# A helical minibinder on a RusA family endonuclease

The binder covers one face of a helix, along with a neighboring strand and loops, on the RusA family crossover junction endodeoxyribonuclease of Clostridioides mangenotii. All structures and binding effects here are a model's computed estimates, not measurements.

Target sequence: MKVEFTIPGECVSKDRPRFNNGHARTTDKTRYFEQSIKYLYGKRHYFEGLIIVSIDIYSKKPKNPSYIRPTKKDIDNMVKAVLDGLNGKAFKDDRYICELHASKHYSNDPRVEVTIEDLI

Starting binder, 70 residues: NESEELKKFLREQLEIMKNHKEDEEEMKQFRKFVIILLKQMLKEVEEDEEFIKEVYKEMKKIYNEIFKNQ

Computed backbone of the complex, before any changes:
Amino acid sequence: MKVEFTIPGECVSKDRPRFNNGHARTTDKTRYFEQSIKYLYGKRHYFEGLIIVSIDIYSKKPKNPSYIRPTKKDIDNMVKAVLDGLNGKAFKDDRYICELHASKHYSNDPRVEVTIEDLI
Amino acid sequence: NESEELKKFLREQLEIMKNHKEDEEEMKQFRKFVIILLKQMLKEVEEDEEFIKEVYKEMKKIYNEIFKNQ
Repeated sequence: MKVEFTIPGECVSKDRPRFNNGHARTTDKTRYFEQSIKYLYGKRHYFEGLIIVSIDIYSKKPKNPSYIRPTKKDIDNMVKAVLDGLNGKAFKDDRYICELHASKHYSNDPRVEVTIEDLI
Repeated sequence: NESEELKKFLREQLEIMKNHKEDEEEMKQFRKFVIILLKQMLKEVEEDEEFIKEVYKEMKKIYNEIFKNQ
């Protein structure tokens, strides 16, 4: 089984929780992004075994980029935000991901393209 | 009907998002993302109103926490 799924807009990066006497704004935006992924995934297939996941992240090109690909946010933190959004919705737990591919690109259409596929 | 009331409410929230100004860059990107989601919810209300109600309730709660503390 194979699911291709697009998350519109700029990808969020998973940040470490900050300790303060109030709520952390960055953590709340991450929660919003993760919840929105669950909504957007909707009634798509629920994977019950070993899976392969690909996550291709497209960010808006800045006016004067230093590189041909994005460098501002760490790709591992961006991937973590996407996987946390899918966790419990597309699959039981990300521990069943046996192969993970990720990439960052510039695009005039910011989005995240996710592919989830049964290993066999 | 109830579907039209939800649509009216979602449109009001969309206008609030579109008209907000003077945000830092990260909040600006976040507001753009919220606008995309509200537009998608408006397209889907007719197909599954109860689902959209549940989704919006949860997302509004998180959204209010983000903006009430500014």

The target helix presents charged Asp28, Lys29 and Arg31 at one end, followed by Tyr32, Phe33, Ser36 and Tyr39. Its Pro8 lies on the adjacent strand. The binder meets this surface mainly with its helices 2 and 3. Each variant is made from, and compared with, the template, meaning the best design so far.

## The helix face and its flanks

Variant 1 combines Asp23Lys and Ile36Lys and ranks worse. Loop residue Asp23 has no lasting target contact, while Ile36, in helix 2, rests against target Pro8. The model cannot place this variant reliably. A charge may suit the nonpolar proline ring poorly, but neither edit is tested alone.

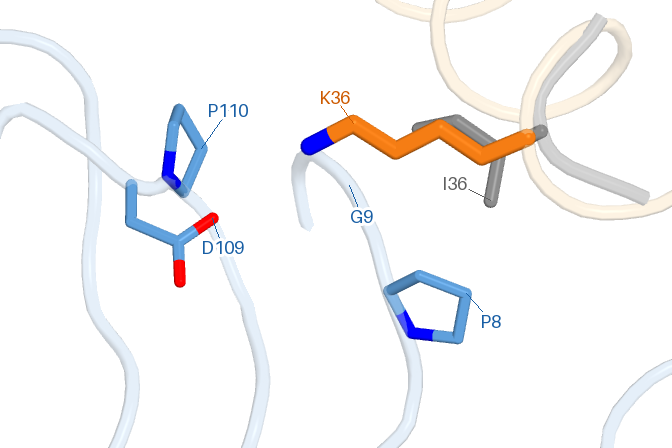
Ile36Lys near target Pro8 and Gly9, with the old side chain gray, the new one orange and target residues blue. Each close-up shows one of several predicted models, with close polar atoms joined by dashes; only those that persist from model to model count as bonds in the text.

Variant 2, with Asn19Lys, Phe51Tyr and Met59Leu, ranks about level with the template. Position 19, in helix 1, stays off the target. In helix 3, Tyr51 keeps the contact with target Tyr39, reaches Gly42, and hydrogen-bonds to Lys89 and the backbone of Lys38 and Tyr39. Leu59 stays against target Tyr32 and trades Ser36 for Gln35. The added bonds bring no net gain in this combination, and the template is unchanged.

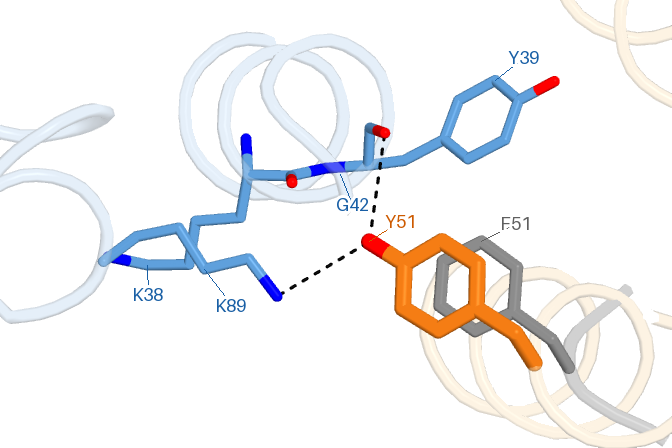
Phe51Tyr with target Lys38, Tyr39, Gly42 and Lys89.

Glu24Lys, variant 3, makes no real difference to the prediction. The loop glutamate's salt bridge to target Arg25 disappears, as does the contact of binder Met27 with that arginine. This peripheral pairing seems dispensable.

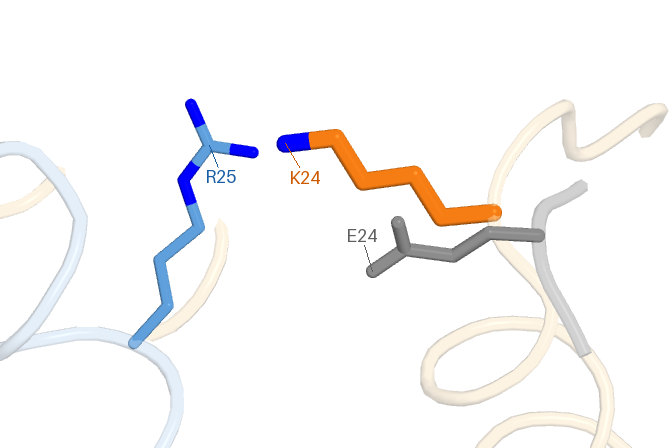
Glu24Lys beside target Arg25.

Variant 4 carries Phe33Tyr and Glu65Asp and also ties with the template. In helix 2, Tyr33 retains the contacts with target Pro8, Tyr32, Phe33 and Ser36, adding Ile7 and a hydrogen bond to Ser36. In helix 3, Asp65 gains a backbone hydrogen bond with target Arg25, but like the glutamate it pairs with Arg31 while sitting near the like-charged Asp28. Both edits largely preserve the chemistry, and neither is kept.

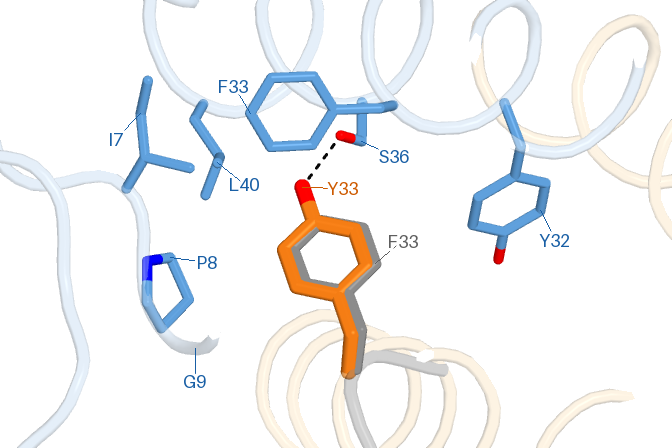
Phe33Tyr among target Ile7, Pro8, Tyr32, Phe33 and Ser36.

Glu26Gln, Phe33Ala and Phe51Ile together, variant 5, come out behind in the prediction. In the template, helix 2 residue Glu26 forms a salt bridge with target Lys29, and the two phenylalanines lie against target Tyr32 and Tyr39, respectively. The variant has no dependable placement. Removing a charge and two rings at once plausibly leaves too little to seat it.

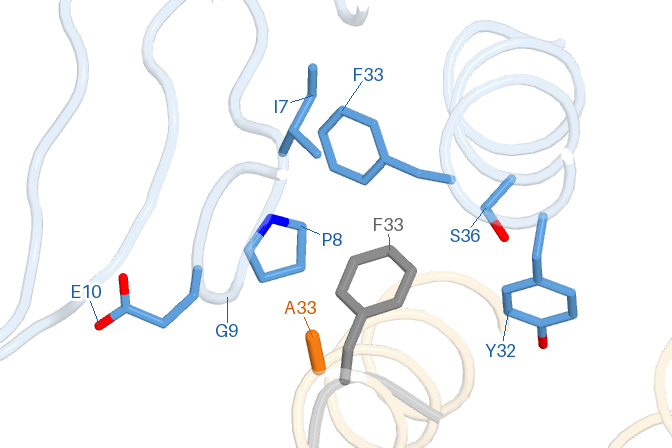
Phe33Ala with target Pro8, Tyr32, Phe33 and Ser36.

## Binder helix 3 and the charged end of the target helix

Variant 6 brings Val55Ala, Met59Leu and Glu65Lys to helix 3 and comes out ahead in the prediction. Ala55 still touches target Tyr39, and Leu59 adds Gln35 to the methionine's contacts with Tyr32 and Ser36. Lys65 reverses the charge pattern, lying against target Asp28 but giving up the salt bridge to Arg31, now a like-charged neighbor.

Elsewhere, binder Phe51 reaches target Gly42 and Glu58 reaches Gln35, while the Arg25 contacts and the touch of binder Gln40 on Tyr39 drop out. Relief of repulsion at Asp28 or a closer helix fit could explain the gain. All three edits enter the template.

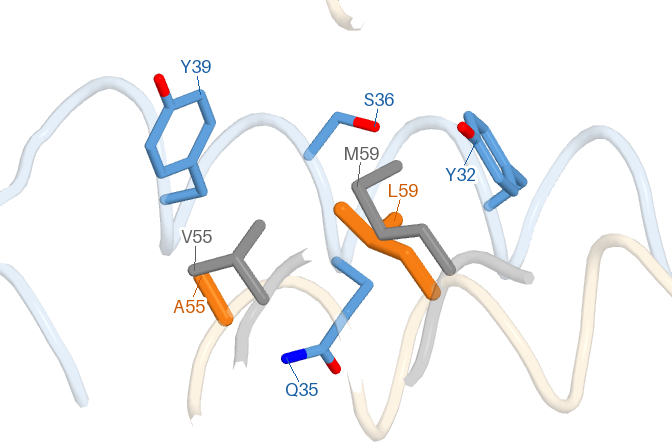
Met59Leu and Val55Ala along target Tyr32, Gln35, Ser36 and Tyr39.

Lys65Trp, variant 7, is computed to be unfavorable. The tryptophan only grazes target Asp28. Binder Tyr63 loses target Tyr32 and binder Ile66 loses Lys29, although Glu22 gains a salt bridge to target Arg25. A bulky neutral ring seems to suit this charged patch less well than a flexible lysine.

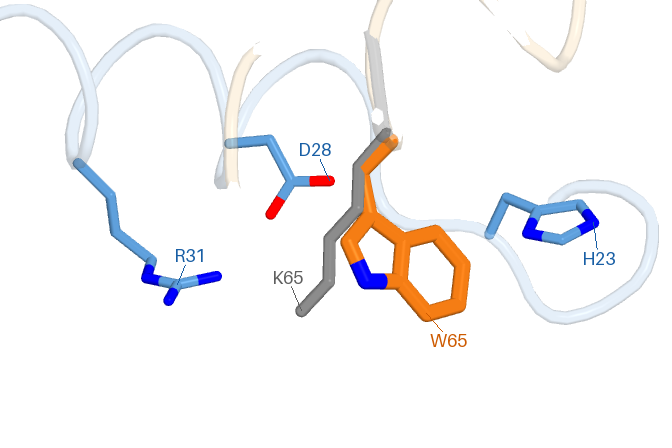
Lys65Trp near target His23, Asp28 and Arg31.

## Around the target's tyrosines

Variant 8 pairs Phe33Met with Glu44Asp in helix 2 and is inferior by the score. Met33 keeps target Tyr32 and Phe33 but loses Pro8 and Ser36, whereas Asp44 preserves the hydrogen bond to target Tyr39. The missing ring is the likelier cause, though the shorter acid may contribute.

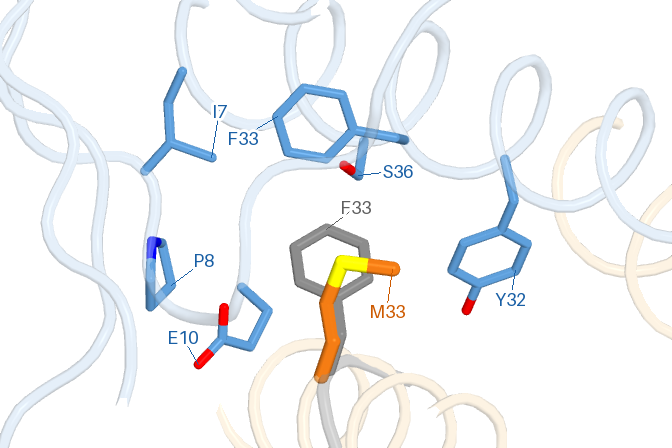
Phe33Met with target Pro8, Tyr32, Phe33 and Ser36.

With Ile52Phe alone, variant 9 ranks far worse. Ile52, in helix 3, sits against target Tyr39, and with phenylalanine there the model finds no convincing arrangement. The space probably cannot accommodate a large, rigid ring.

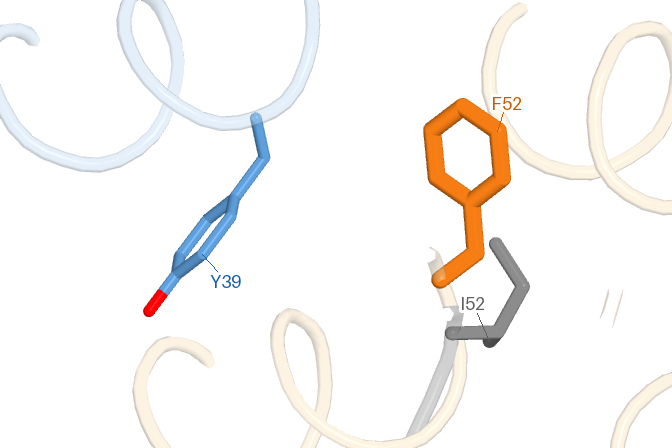
Ile52Phe beside target Tyr39.

Variant 10, made of Gln29Phe, Ile36Met and Ala55Gln, falls behind the template in the prediction. Each position keeps its target partner: Glu10 for 29 and Pro8 for 36, both from helix 2, and Tyr39 for 55. The contacts do not explain the loss.

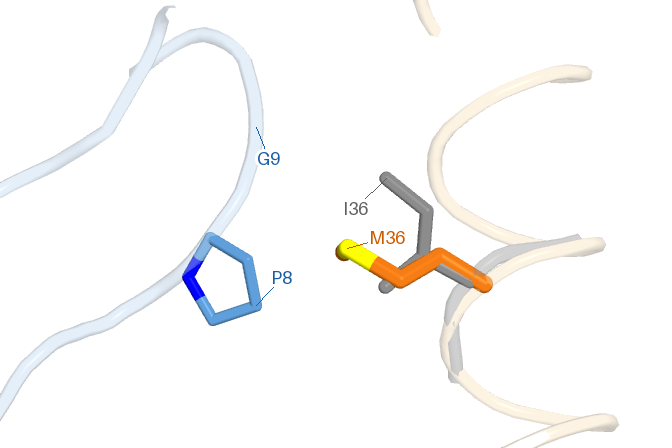
Ile36Met next to target Pro8 and Gly9.

Leu37His with Ile62Asp, variant 11, is computed to be strongly unfavorable. Leu37, in helix 2, spans target Tyr32, Ser36, Tyr39 and Leu40, and Ile62, in helix 3, spans Asp28, Arg31, Tyr32 and Gln35. The variant's position on the target is uncertain. Burying polar groups at these central sites is probably costly, and an aspartate could also repel target Asp28.

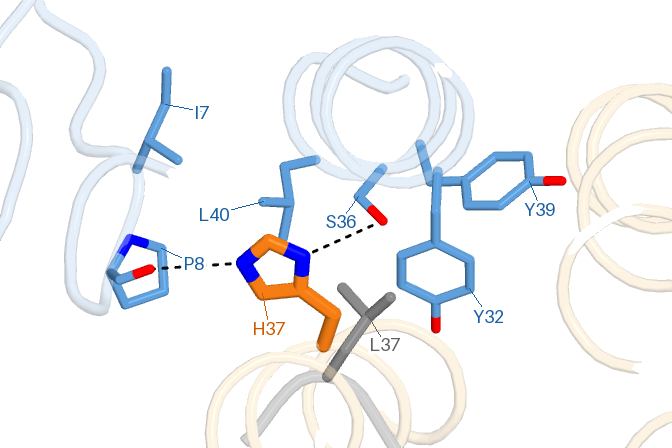
Leu37His facing target Tyr32, Ser36, Tyr39 and Leu40.

Variant 12 joins Leu37Ile and Phe51Tyr and ranks better. Ile37 gives up target Tyr32 but holds Ser36, Tyr39 and Leu40. Tyr51 keeps target Tyr39 and Gly42 and hydrogen-bonds to the backbone of Lys38 and Tyr39. Binder Gln40 returns to that tyrosine, and Met41 gains a backbone hydrogen bond with it.

Backbone carbonyls at the end of a helix often lack partners, which would suit the new hydroxyl. Yet Tyr51 makes these bonds in variant 2 without a net gain, so the credit stays with the pair. Both edits are carried forward.

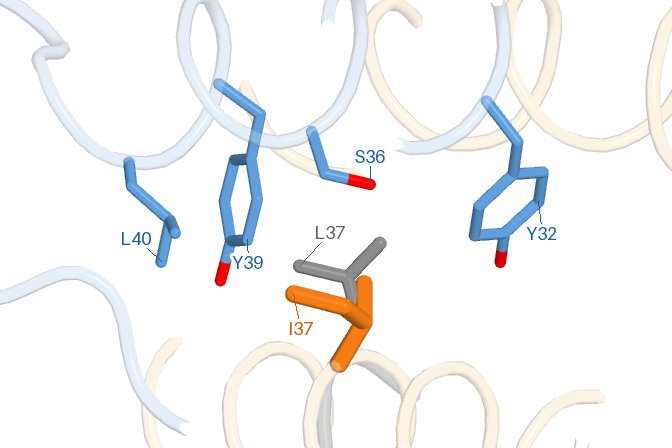
Leu37Ile with target Tyr32, Ser36, Tyr39 and Leu40.

Tyr63Leu, variant 13, is superior by the score and joins the template. This helix 3 position touches target Tyr32 before and after, and binder Met27 loses target Lys29. No new contact accounts for the gain. Leucine may fit more easily beside the ring, or better support the binder's helix.

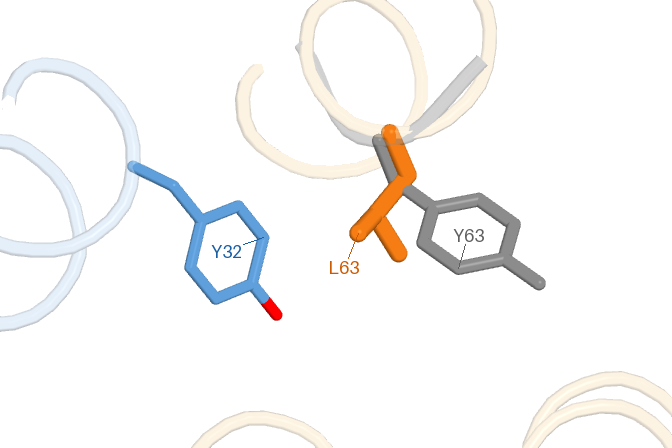
Tyr63Leu against target Tyr32.

Variant 14, Ile52Val, leaves the ranking essentially unchanged. Valine just brushes target Tyr39, which also loses its contacts with binder Ile37 and Gln40 and its backbone hydrogen bond with Met41. Taken with Ile52Phe, this suggests the site tolerates trimming much better than added bulk. Ile52 stays.

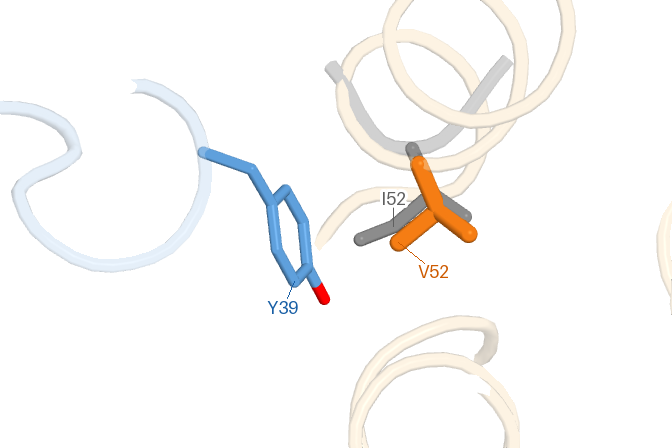
Ile52Val beside target Tyr39.

Ala55Lys, variant 15, is computed to be about neutral. The lysine maintains contact with target Tyr39 but approaches the like-charged Lys89, and binder Glu58 loses target Gln35. The position evidently has room for a long, flexible side chain, but the template keeps alanine.

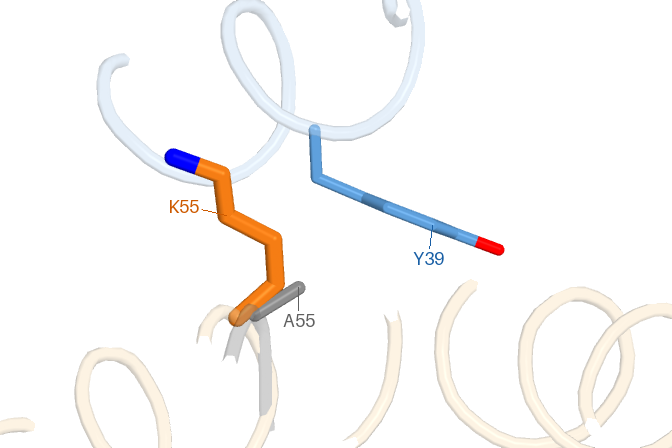
Ala55Lys beside target Tyr39.

## The rim of the interface

Variant 16 combines Asp23Lys in the loop with Asn64Lys in helix 3 and ranks worse. Neither position holds a target contact before or after, but binder Lys65 loses a salt bridge that it makes to target Asp28 in this template. The added positive charge may act indirectly, perhaps by disturbing its neighbor Lys65.

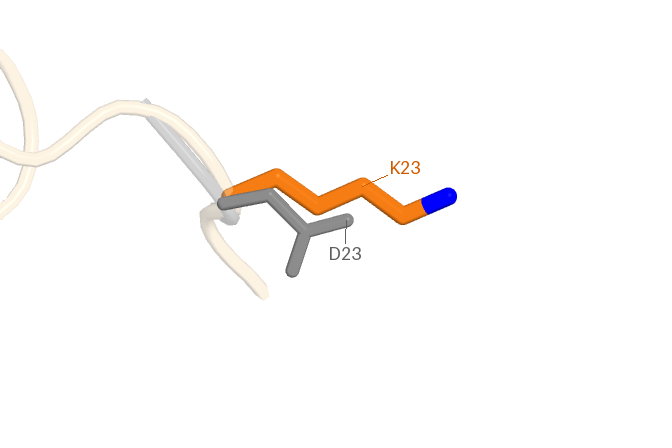
Asp23Lys, with no target residue close enough to draw.

Met41Ile, Ile66Met and Asn69Asp, variant 17, come out far behind in the prediction. Met41, in helix 2, lies against target Tyr39 and shares a backbone hydrogen bond with it. Ile66, in helix 3, covers target Asp28 and Lys29, and Asn69, in the tail, has no steady partner. The model cannot settle on a placement. Changing side-chain shape at both ends of the interface may spoil the fit, but no one edit can be blamed.

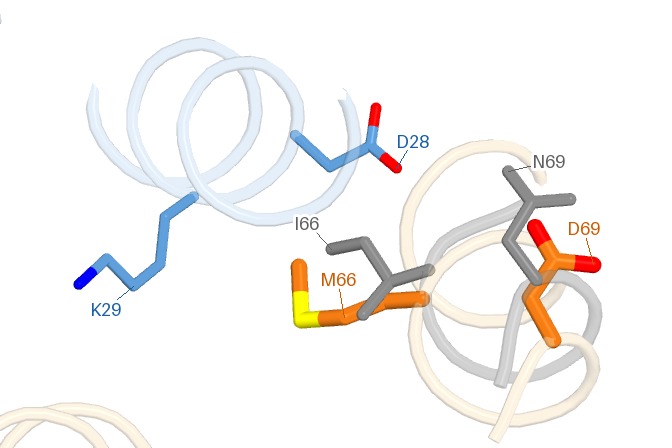
Ile66Met and Asn69Asp with target Asp28 and Lys29.

Glu49Tyr, variant 18, is computed to be favorable and is kept. Neither side chain at this helix 3 position stays in touch with the target, so contacts offer no explanation. An effect on the binder's own fold or charge is possible.

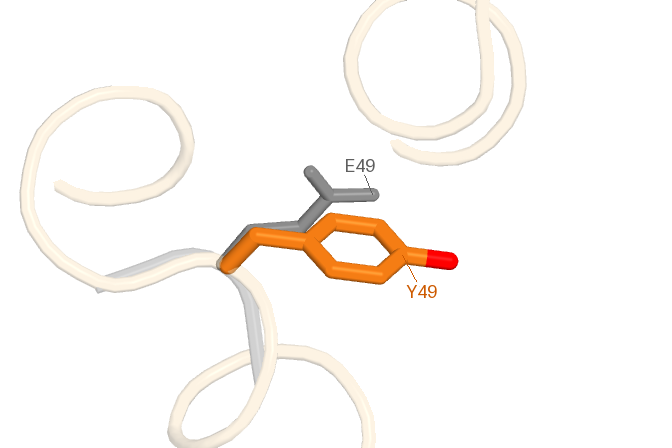
Glu49Tyr, with no target residue near enough to be shown.

## The complex as a whole

The best design is variant 18, which carries Leu37Ile, Glu49Tyr, Phe51Tyr, Val55Ala, Met59Leu, Tyr63Leu and Glu65Lys. It ranks far better than the start, and its interface is predicted with confidence.

Final binder: NESEELKKFLREQLEIMKNHKEDEEEMKQFRKFVIIILKQMLKEVEEDYEYIKEAYKELKKILNKIFKNQ

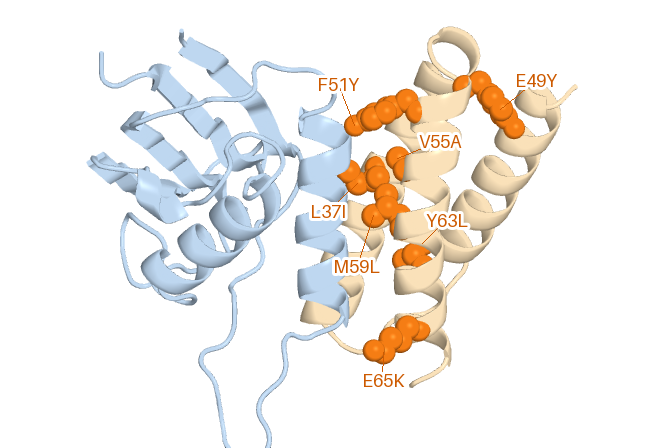
The whole final complex, with the target pale blue, the binder pale orange and side chains that differ from the start as orange spheres.

The predictions favor a largely nonpolar surface around the target's two tyrosines. Target Tyr32 is surrounded by binder Phe30, Phe33, Val34, Leu59, Ile62 and Leu63. An aromatic ring appears preferable at 33, while leucine outranks tyrosine at 63. Beside this cluster, binder Ile36 covers target Pro8.

Target Tyr39 is enclosed by binder Ile37, Gln40, Met41, Tyr51, Ile52 and Ala55, with a hydrogen bond from Glu44. The favored combination has aliphatic side chains at 37 and 52 and a tyrosine at 51 that bonds to the target backbone. Position 55 is more permissive.

At the edges, the top-ranked design sets Lys65 and Ile66 against target Asp28 and pairs Asp48 with target Lys43, while a salt bridge to target Arg25 appears optional. The predictions argue most directly against large rings at 52 and 65. Less certainly, since these edits come in groups, they disfavor losing the ring at 33, placing polar or charged groups at 36, 37 and 62, and adding lysines at 23 and 64.